Q: What surface does the nanobody cover on its target, the copper resistance protein CopC from Alphaproteobacteria?

A: Mostly loops, with a little adjoining strand, where nonpolar side chains mix with a few polar ones. All structures and binding effects here are computed estimates, untested by experiment.

Q: The target sequence is: MRRILLALTLVASLSAPVLAHPKLLSASPAADATVTTAPRTLVLNFSETLLAPMSGAELTMIMPGMAAHVIPTKTSVGADGRSLVLTLAAPLPRGQYQVAWHVVSADTHRVTGSYKIQVG

The starting nanobody, numbered sequentially like the target rather than by an antibody scheme, is: QVQLQESGGGSVQPGGSLTLSCAASGYTFSLYIMGWFRQAPGKENEGVAAITIADGRTTYADSVKGRFTISRDNAKDTVYLRMNSLKPEDTAIYYCASLGYGRSDPVGNDYWGQGTQVTVSS

Modelled complex:
């Protein structure tokens, strides 16, 4: 009884790591960057392993005076398990874009964020 | 050289309808996104509607949603703006714009038409 309770207490202590909080570490193109070559792929690198079915991103073109226009992308989790890869059917034309992402880490923490990129 | 030519502007009474057309010509690349923008007297240019040419996905300004419809005819390289239930505040010069690639343009460019006047008044 006491040895089983101590084991459960130890597991609970080990299961509360502060490092379960996924963070966006880097992006390609970099967050808030201006690029001179139209990208075909966007990559978002995170600090934690991601649950692919519950993680993704949306790319929108910012148009002054109207709602942002959704750009179709194919989104997947990269082979390292820690990245979102957005694949475009065509390179992004000149303009301002927002990347809005949402990720769920393997320990079920949910985080969202966004950043912008300028093409041309 | 890409050219966008708007047509279909004019004067109508409040509640009336107009359809604008934007014909693209002189280009050597595929159009990617086309849209309608407008500028009222004393106001900044604002987006009205946009369409992705390949899949037909659309976006609208809140002020026109439910009243305006953007559509495309890819065989004619033409985009339309059907405007219903027109209001005096829709009075503006309407511009067609295109975002796409030239075969020699690694970043892509935007192209603009000359504009067509829409006037809504009694």
């Amino acid at each position: 009884m006491r040895r089983i309770l101590l084991a459960l207490t130890l597991v609970a202590s080990l299961s509360a790591p502060v490092l379960a909080h996924p963070k966006l570490l880097s992006a390609s193109p970099a967050a808030d960057a201006t690029v001179t070559t139209a990208p075909r792929t966007l990559v978002l690198n995170f600090s934690e392993t991601l649950l692919a079915p519950m993680s993704g991103a949306e790319l929108t073109m910012i148009m002054p005076g109207m709602a942002a226009h959704v750009i179709p992308t194919k989104t997947s989790v990269g082979a390292d398990g820690r990245s979102l890869v957005l694949t475009l059917a065509a390179p992004l034309p000149r303009g301002q874009y927002q990347v809005a992402w949402h990720v769920v880490s393997a320990d079920t923490h949910r985080v969202t964020g966004s950043y912008k990129i300028q093409v041309g | 050289q890409v050219q966008l030519q708007e047509s279909g502007g004019g004067s109508v009474q409040p509640g009336g309808s107009l359809t604008l057309s934007c014909a693209a010509s002189g280009y050597t690349f595929s159009l990617y996104i086309m849209g309608w923008f407008r500028q009222a007297p004393g106001k900044e240019n604002e987006g009205v509607a946009a369409i992705t040419i390949a899949d037909g996905r659309t976006t609208y300004a809140d002020s026109v949603k439910g009243r305006f419809t953007i559509s495309r005819d890819n065989a004619k390289d033409t985009v339309y703006l059907r405007m219903n239930s027109l209001k005096p505040e829709d009075t503006a010069i309407y511009y067609c714009a295109s975002l796409g690639y030239g075969r020699s343009d690694p970043v892509g460019n935007d192209y603009w038409g000359q504009g067509t006047q829409v006037t809504v008044s009694s």

What does Y to F at position 101, in the binder's CDR3, do?

A: Predicted affinity is essentially unchanged. The mutation removes a hydroxyl, but neither version has a reliable pose, so there are no contacts to compare. The start remains the working design.

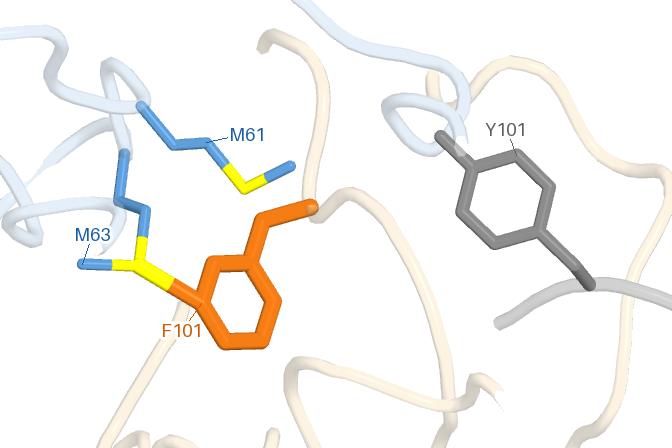
Y to F at position 101 with target M61 and M63; in close-ups, old side chains are gray, new ones orange and target residues blue. Here and below, any dashes link polar atoms that lie close in one sampled model; some don't hold up in repeat predictions, and the text doesn't count them.

Q: And T to I at position 52, in CDR2?

A: Predicted affinity is lower, so T52 stays. Isoleucine is larger and lacks the hydroxyl, but with both poses uncertain, the cause is unclear.

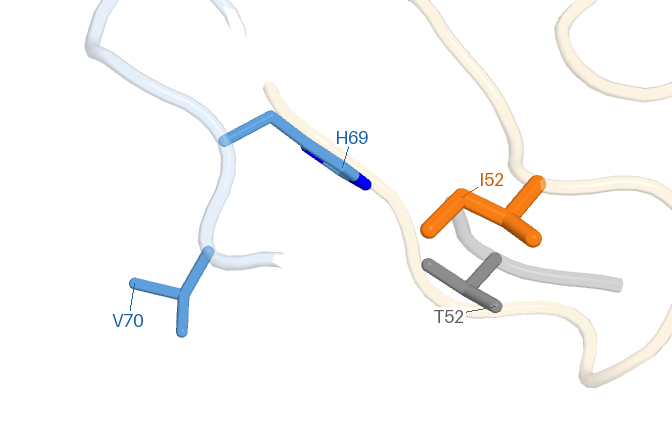
T to I at position 52, with target H69 and V70.

Q: What about R to I at position 57, also in CDR2?

A: Predicted affinity is higher, and this becomes the working design. The model now settles on a pose, with I57 against target P72. A compact nonpolar side chain plausibly suits the proline ring better than a long, charged one.

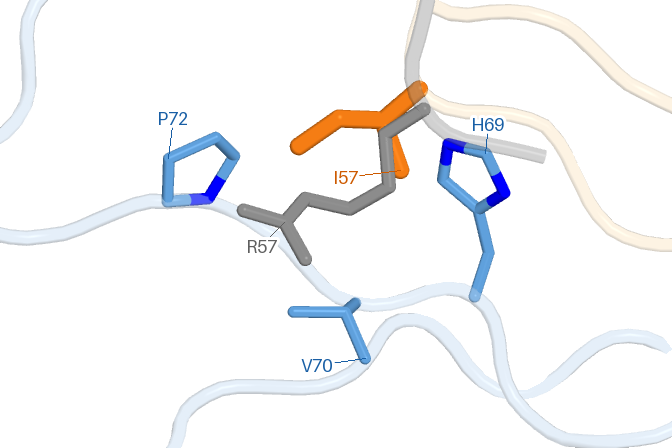
R to I at position 57, with target H69, V70 and P72.

Q: The next round combines Y to R at position 32, T to E at position 58 and P to M at position 106. What happens?

A: Predicted affinity drops, and the set is discarded. Y32 in CDR1 had rested on target A90 and P93, while T58 grazed H69 and P106 grazed T36 and A38. The pose is now uncertain. A charge may suit Y32's nonpolar patch poorly, though any of the mutations could be responsible.

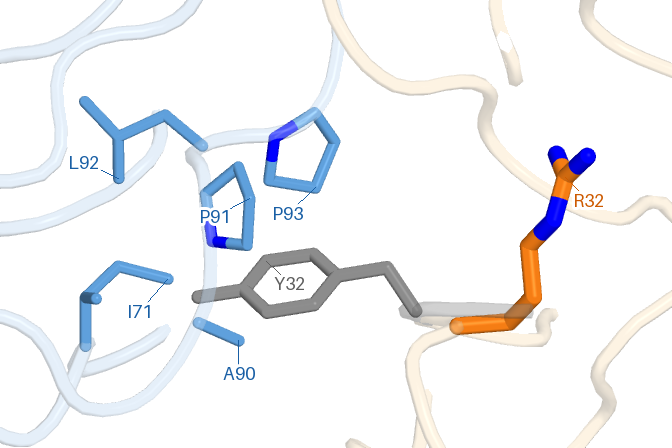
Y to R at position 32, with target I71, A90 and P93.

Q: How about I to R at position 57, Y to F at position 101 and V to T at position 107?

A: Lower predicted affinity, so none is kept. No dependable pose remains. Before, Y101 lay against target A38, P91 and P93 and hydrogen-bonded to P91's backbone. V107 nestled among T36, T37, V119 and G120, with a backbone hydrogen bond to R94. Undoing round three could suffice to explain the decline, leaving the other mutations hard to judge.

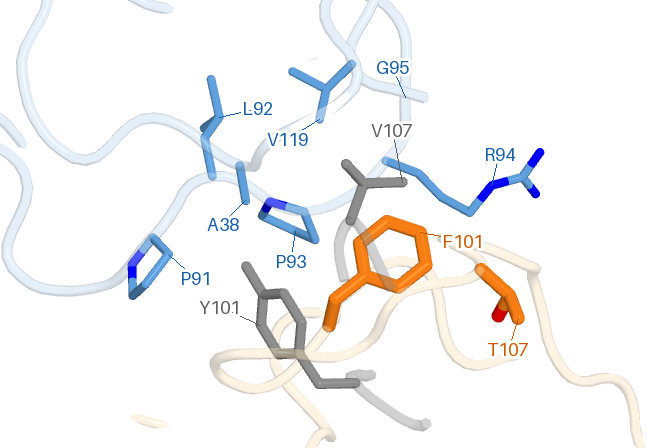
Y to F at position 101 and V to T at position 107, with target A38, P91, R94 and V119.

Q: And T to R at position 52, L to I at position 99 and Y to D at position 101?

A: Predicted affinity is much lower, and the working design stands. T52 had hydrogen-bonded to target H69, L99 had leaned on M61, and Y101 had covered the prolines. The variant has no clear placement. Aspartate seems a poor substitute for a ring on nonpolar surface, but its share is unknown.

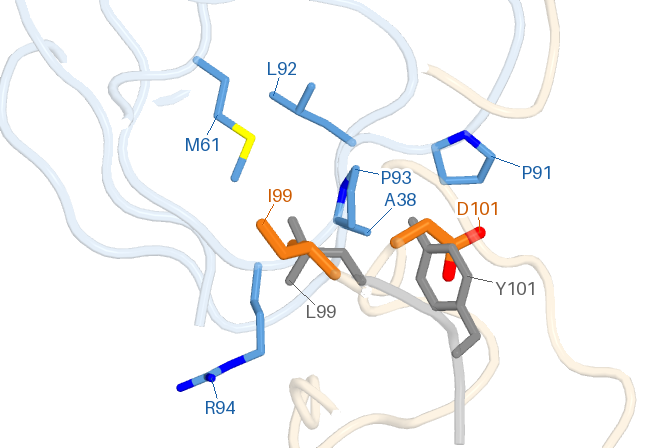
Y to D at position 101 and L to I at position 99, with target M61, P91 and P93.

Q: What follows from T to Y at position 59, in CDR2?

A: A large fall in predicted affinity, so T59 stays. It fits against target M66, A67 and H69 and hydrogen-bonds to H69, whereas Y59 yields no settled pose. Tyrosine's ring probably crowds the loop and carries the hydroxyl too far out.

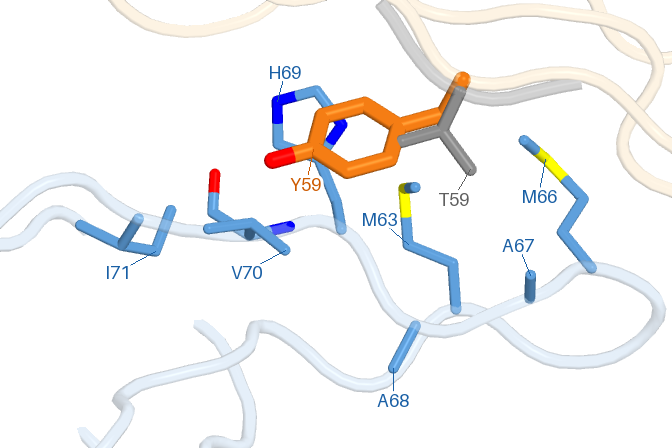
T to Y at position 59, with target M66, A67 and H69.

Q: And T to Q at position 52?

A: Predicted affinity is far lower, and the mutation is dropped. T52's hydrogen bond to target H69 gives way to an uncertain pose. Since nonpolar isoleucine and polar glutamine both fare poorly, this spot probably wants a short side chain with a hydroxyl.

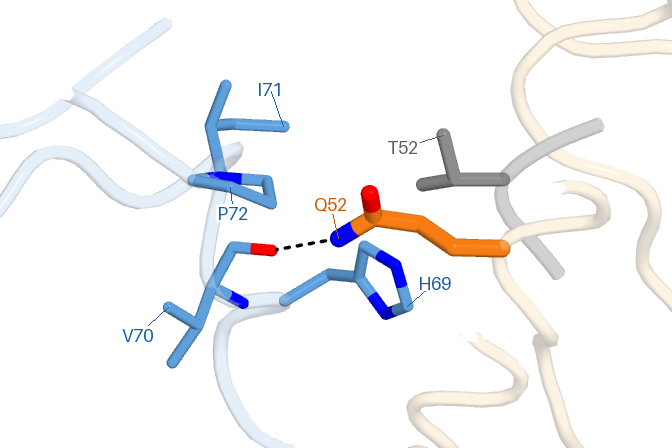
T to Q at position 52, with target H69 through P72.

Q: What of D to N at position 55, L to I at position 99 and Y to R at position 101?

A: Predicted affinity goes down, and nothing carries forward. D55 had only brushed target P72, while L99 met M61 and Y101 met A38, P91 and P93. The pose becomes unreliable. Losing the aromatic ring may matter, but this round, like round six, also alters position 99 and another site.

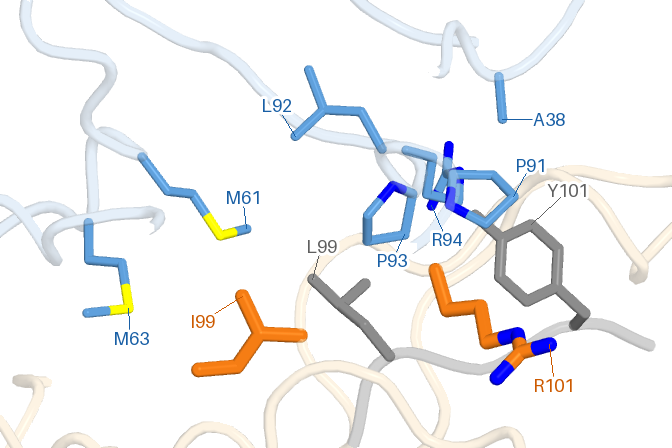
Y to R at position 101 and L to I at position 99, with target M61, P91 and P93.

Q: What does L to N at position 99 do alone?

A: Predicted affinity holds about level, so the working design keeps leucine. N99 trades target M61 for contact with P93 and a hydrogen bond to R94's backbone, and binder I33 now meets H69. These gains may offset the loss.

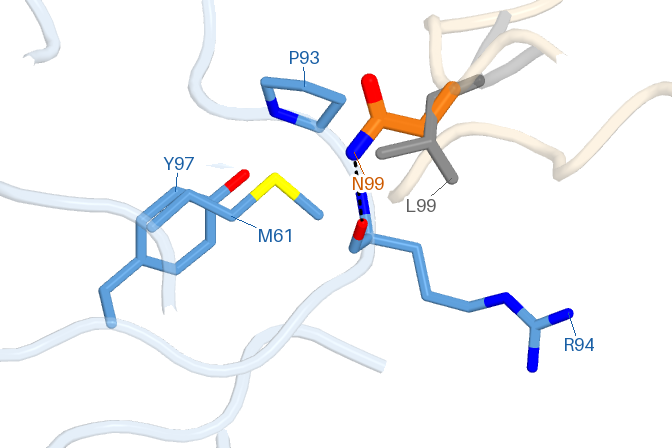
L to N at position 99, with target M61, P93 and R94.

Q: And L to G at position 99?

A: This lowers predicted affinity and is set aside. L99's contact with target M61 gives way to a doubtful pose. As asparagine is tolerated, the likely problem is having no side chain, or a more flexible CDR3.

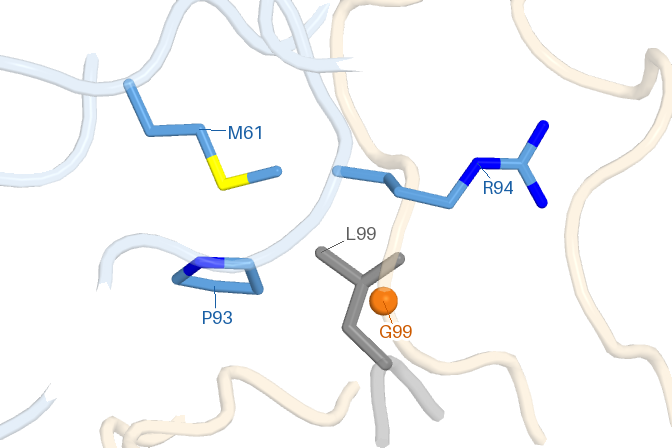
L to G at position 99, with target M61, P93 and R94.

Q: Next come F to Y at position 29, L to I at position 31 and Y to F at position 101. How do they fare?

A: Predicted affinity is much higher, and all three enter the working design. Positions 29 and 31, in CDR1, make no lasting target contact before or after. F101 keeps target A38, P91 and P93 but loses the hydrogen bond. Binder I33 gains H69, while L99 leaves M61. These shifts don't readily explain so large a gain. F101 alone made little difference in the starting design, and no mutation can take sole credit here.

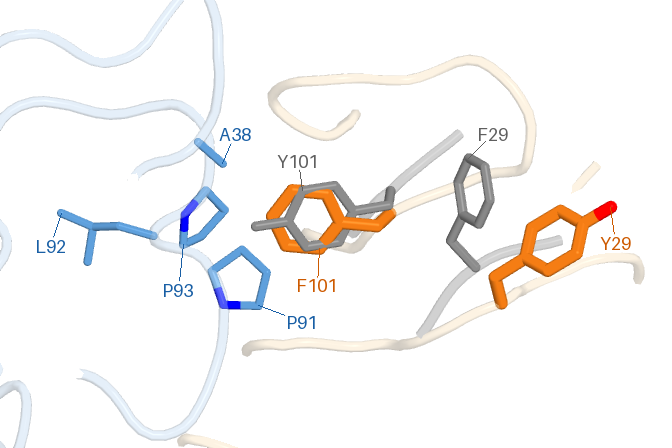
Y to F at position 101 and F to Y at position 29, with target A38, P91 and P93.

Q: What about T to S at position 52, V to S at position 107 and N to H at position 109?

A: Predicted affinity is sharply lower, so the set is dropped. S52 preserves the bond to target H69, and H109 skims R94 as N109 did. S107, however, loses valine's packing and its backbone bond to R94. Nearby, L99 leaves target P93, F101 leaves P91, and P106 loses a backbone bond to A38. This suggests V107 anchors CDR3, though it isn't tested alone.

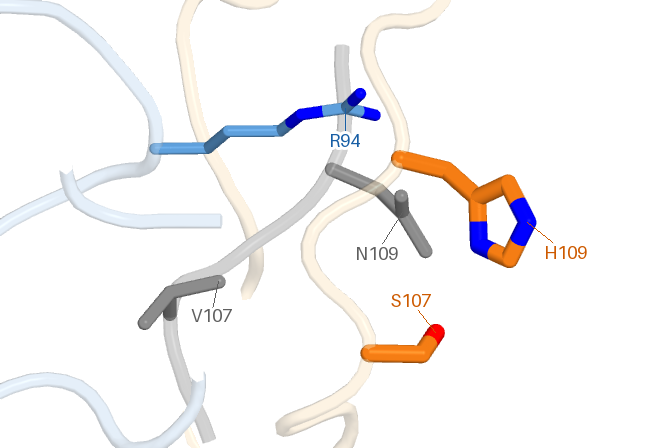
V to S at position 107 and N to H at position 109, with target R94.

Q: And I to L at position 51, D to A at position 55 and I to W at position 57?

A: Much lower predicted affinity, leaving the working design as it is. I51 and D55 had only grazed target H69 and P72, respectively, while I57 pressed on P72. No trustworthy pose remains. Tryptophan's bulk is a suspect, but the effects are entangled.

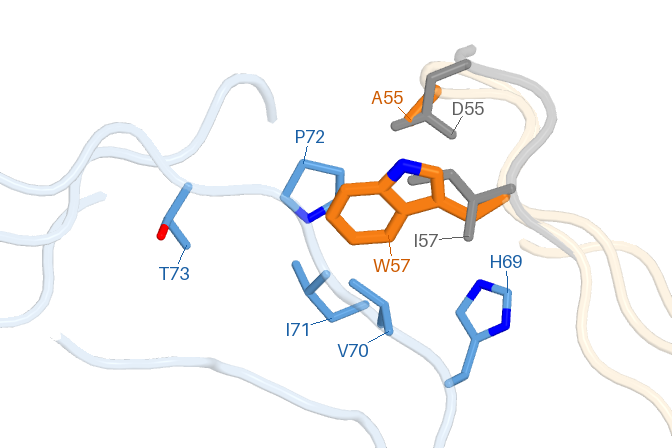
I to W at position 57 and D to A at position 55, with target H69 through T73.

Q: What does N to S at position 109, in CDR3, bring?

A: Higher predicted affinity, and S109 joins the working design. Both residues make only glancing contact with target R94, so the contacts leave the gain unexplained.

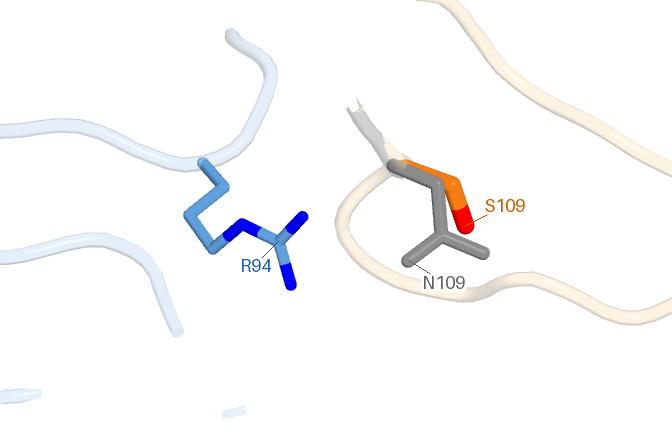
N to S at position 109, with target R94.

Q: And I to W at position 57 by itself?

A: Predicted affinity falls steeply, so I57 stays. It sits against target H69 and P72, while W57 has no convincing pose. With arginine also disfavored, the site seems to need a nonpolar side chain of modest size.

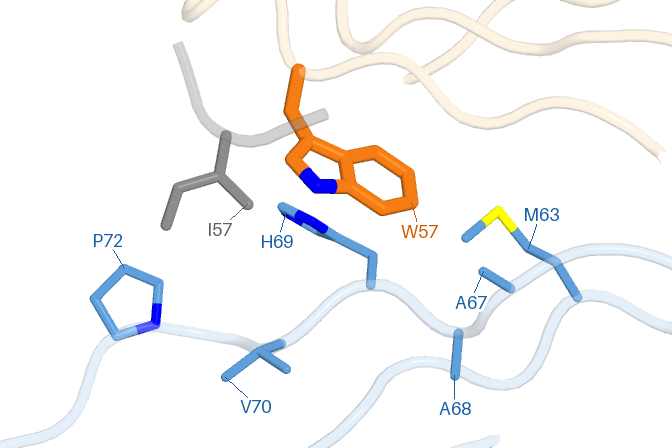
I to W at position 57, with target H69, V70 and P72.

Q: Which design is best overall?

A: The one from round fifteen, carrying Y29, I31, I57, F101 and S109. Its predicted affinity is far higher than the start's, and its interface is modeled with confidence: QVQLQESGGGSVQPGGSLTLSCAASGYTYSIYIMGWFRQAPGKENEGVAAITIADGITTYADSVKGRFTISRDNAKDTVYLRMNSLKPEDTAIYYCASLGFGRSDPVGSDYWGQGTQVTVSS

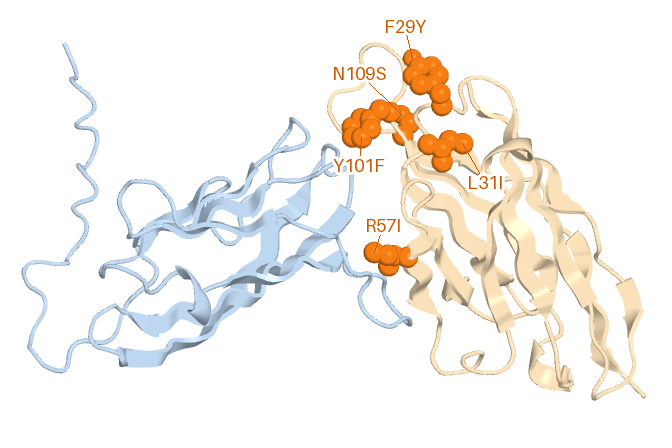
The whole final complex, with the target pale blue, the binder pale orange and side chains that differ from the start as orange spheres.

Q: What does this target want from a binder?

A: Around target H69 and P72, the predictions favor short hydroxyl side chains at binder positions 52 and 59, bonding to the histidine, and a compact nonpolar one at 57. Binder I33 adds packing on H69, A50 meets M63, and framework Y60 pairs backbones with A67.

Around target P93, they favor aromatic rings at 32 and 101, although replacements for those rings appear only in combinations. Position 99 accepts leucine or asparagine. Binder V107 fits against target T36, T37, V119 and G120. Backbone bonds from P106 to A38 and from V107 to R94 hold CDR3, alongside a salt bridge from binder D110 to R94. Serine is preferred to asparagine at 109.

The predictions argue against larger side chains at 52, 57 and 59 and glycine at 99, and less certainly against charges at 32 and 101 or small polar residues at 107.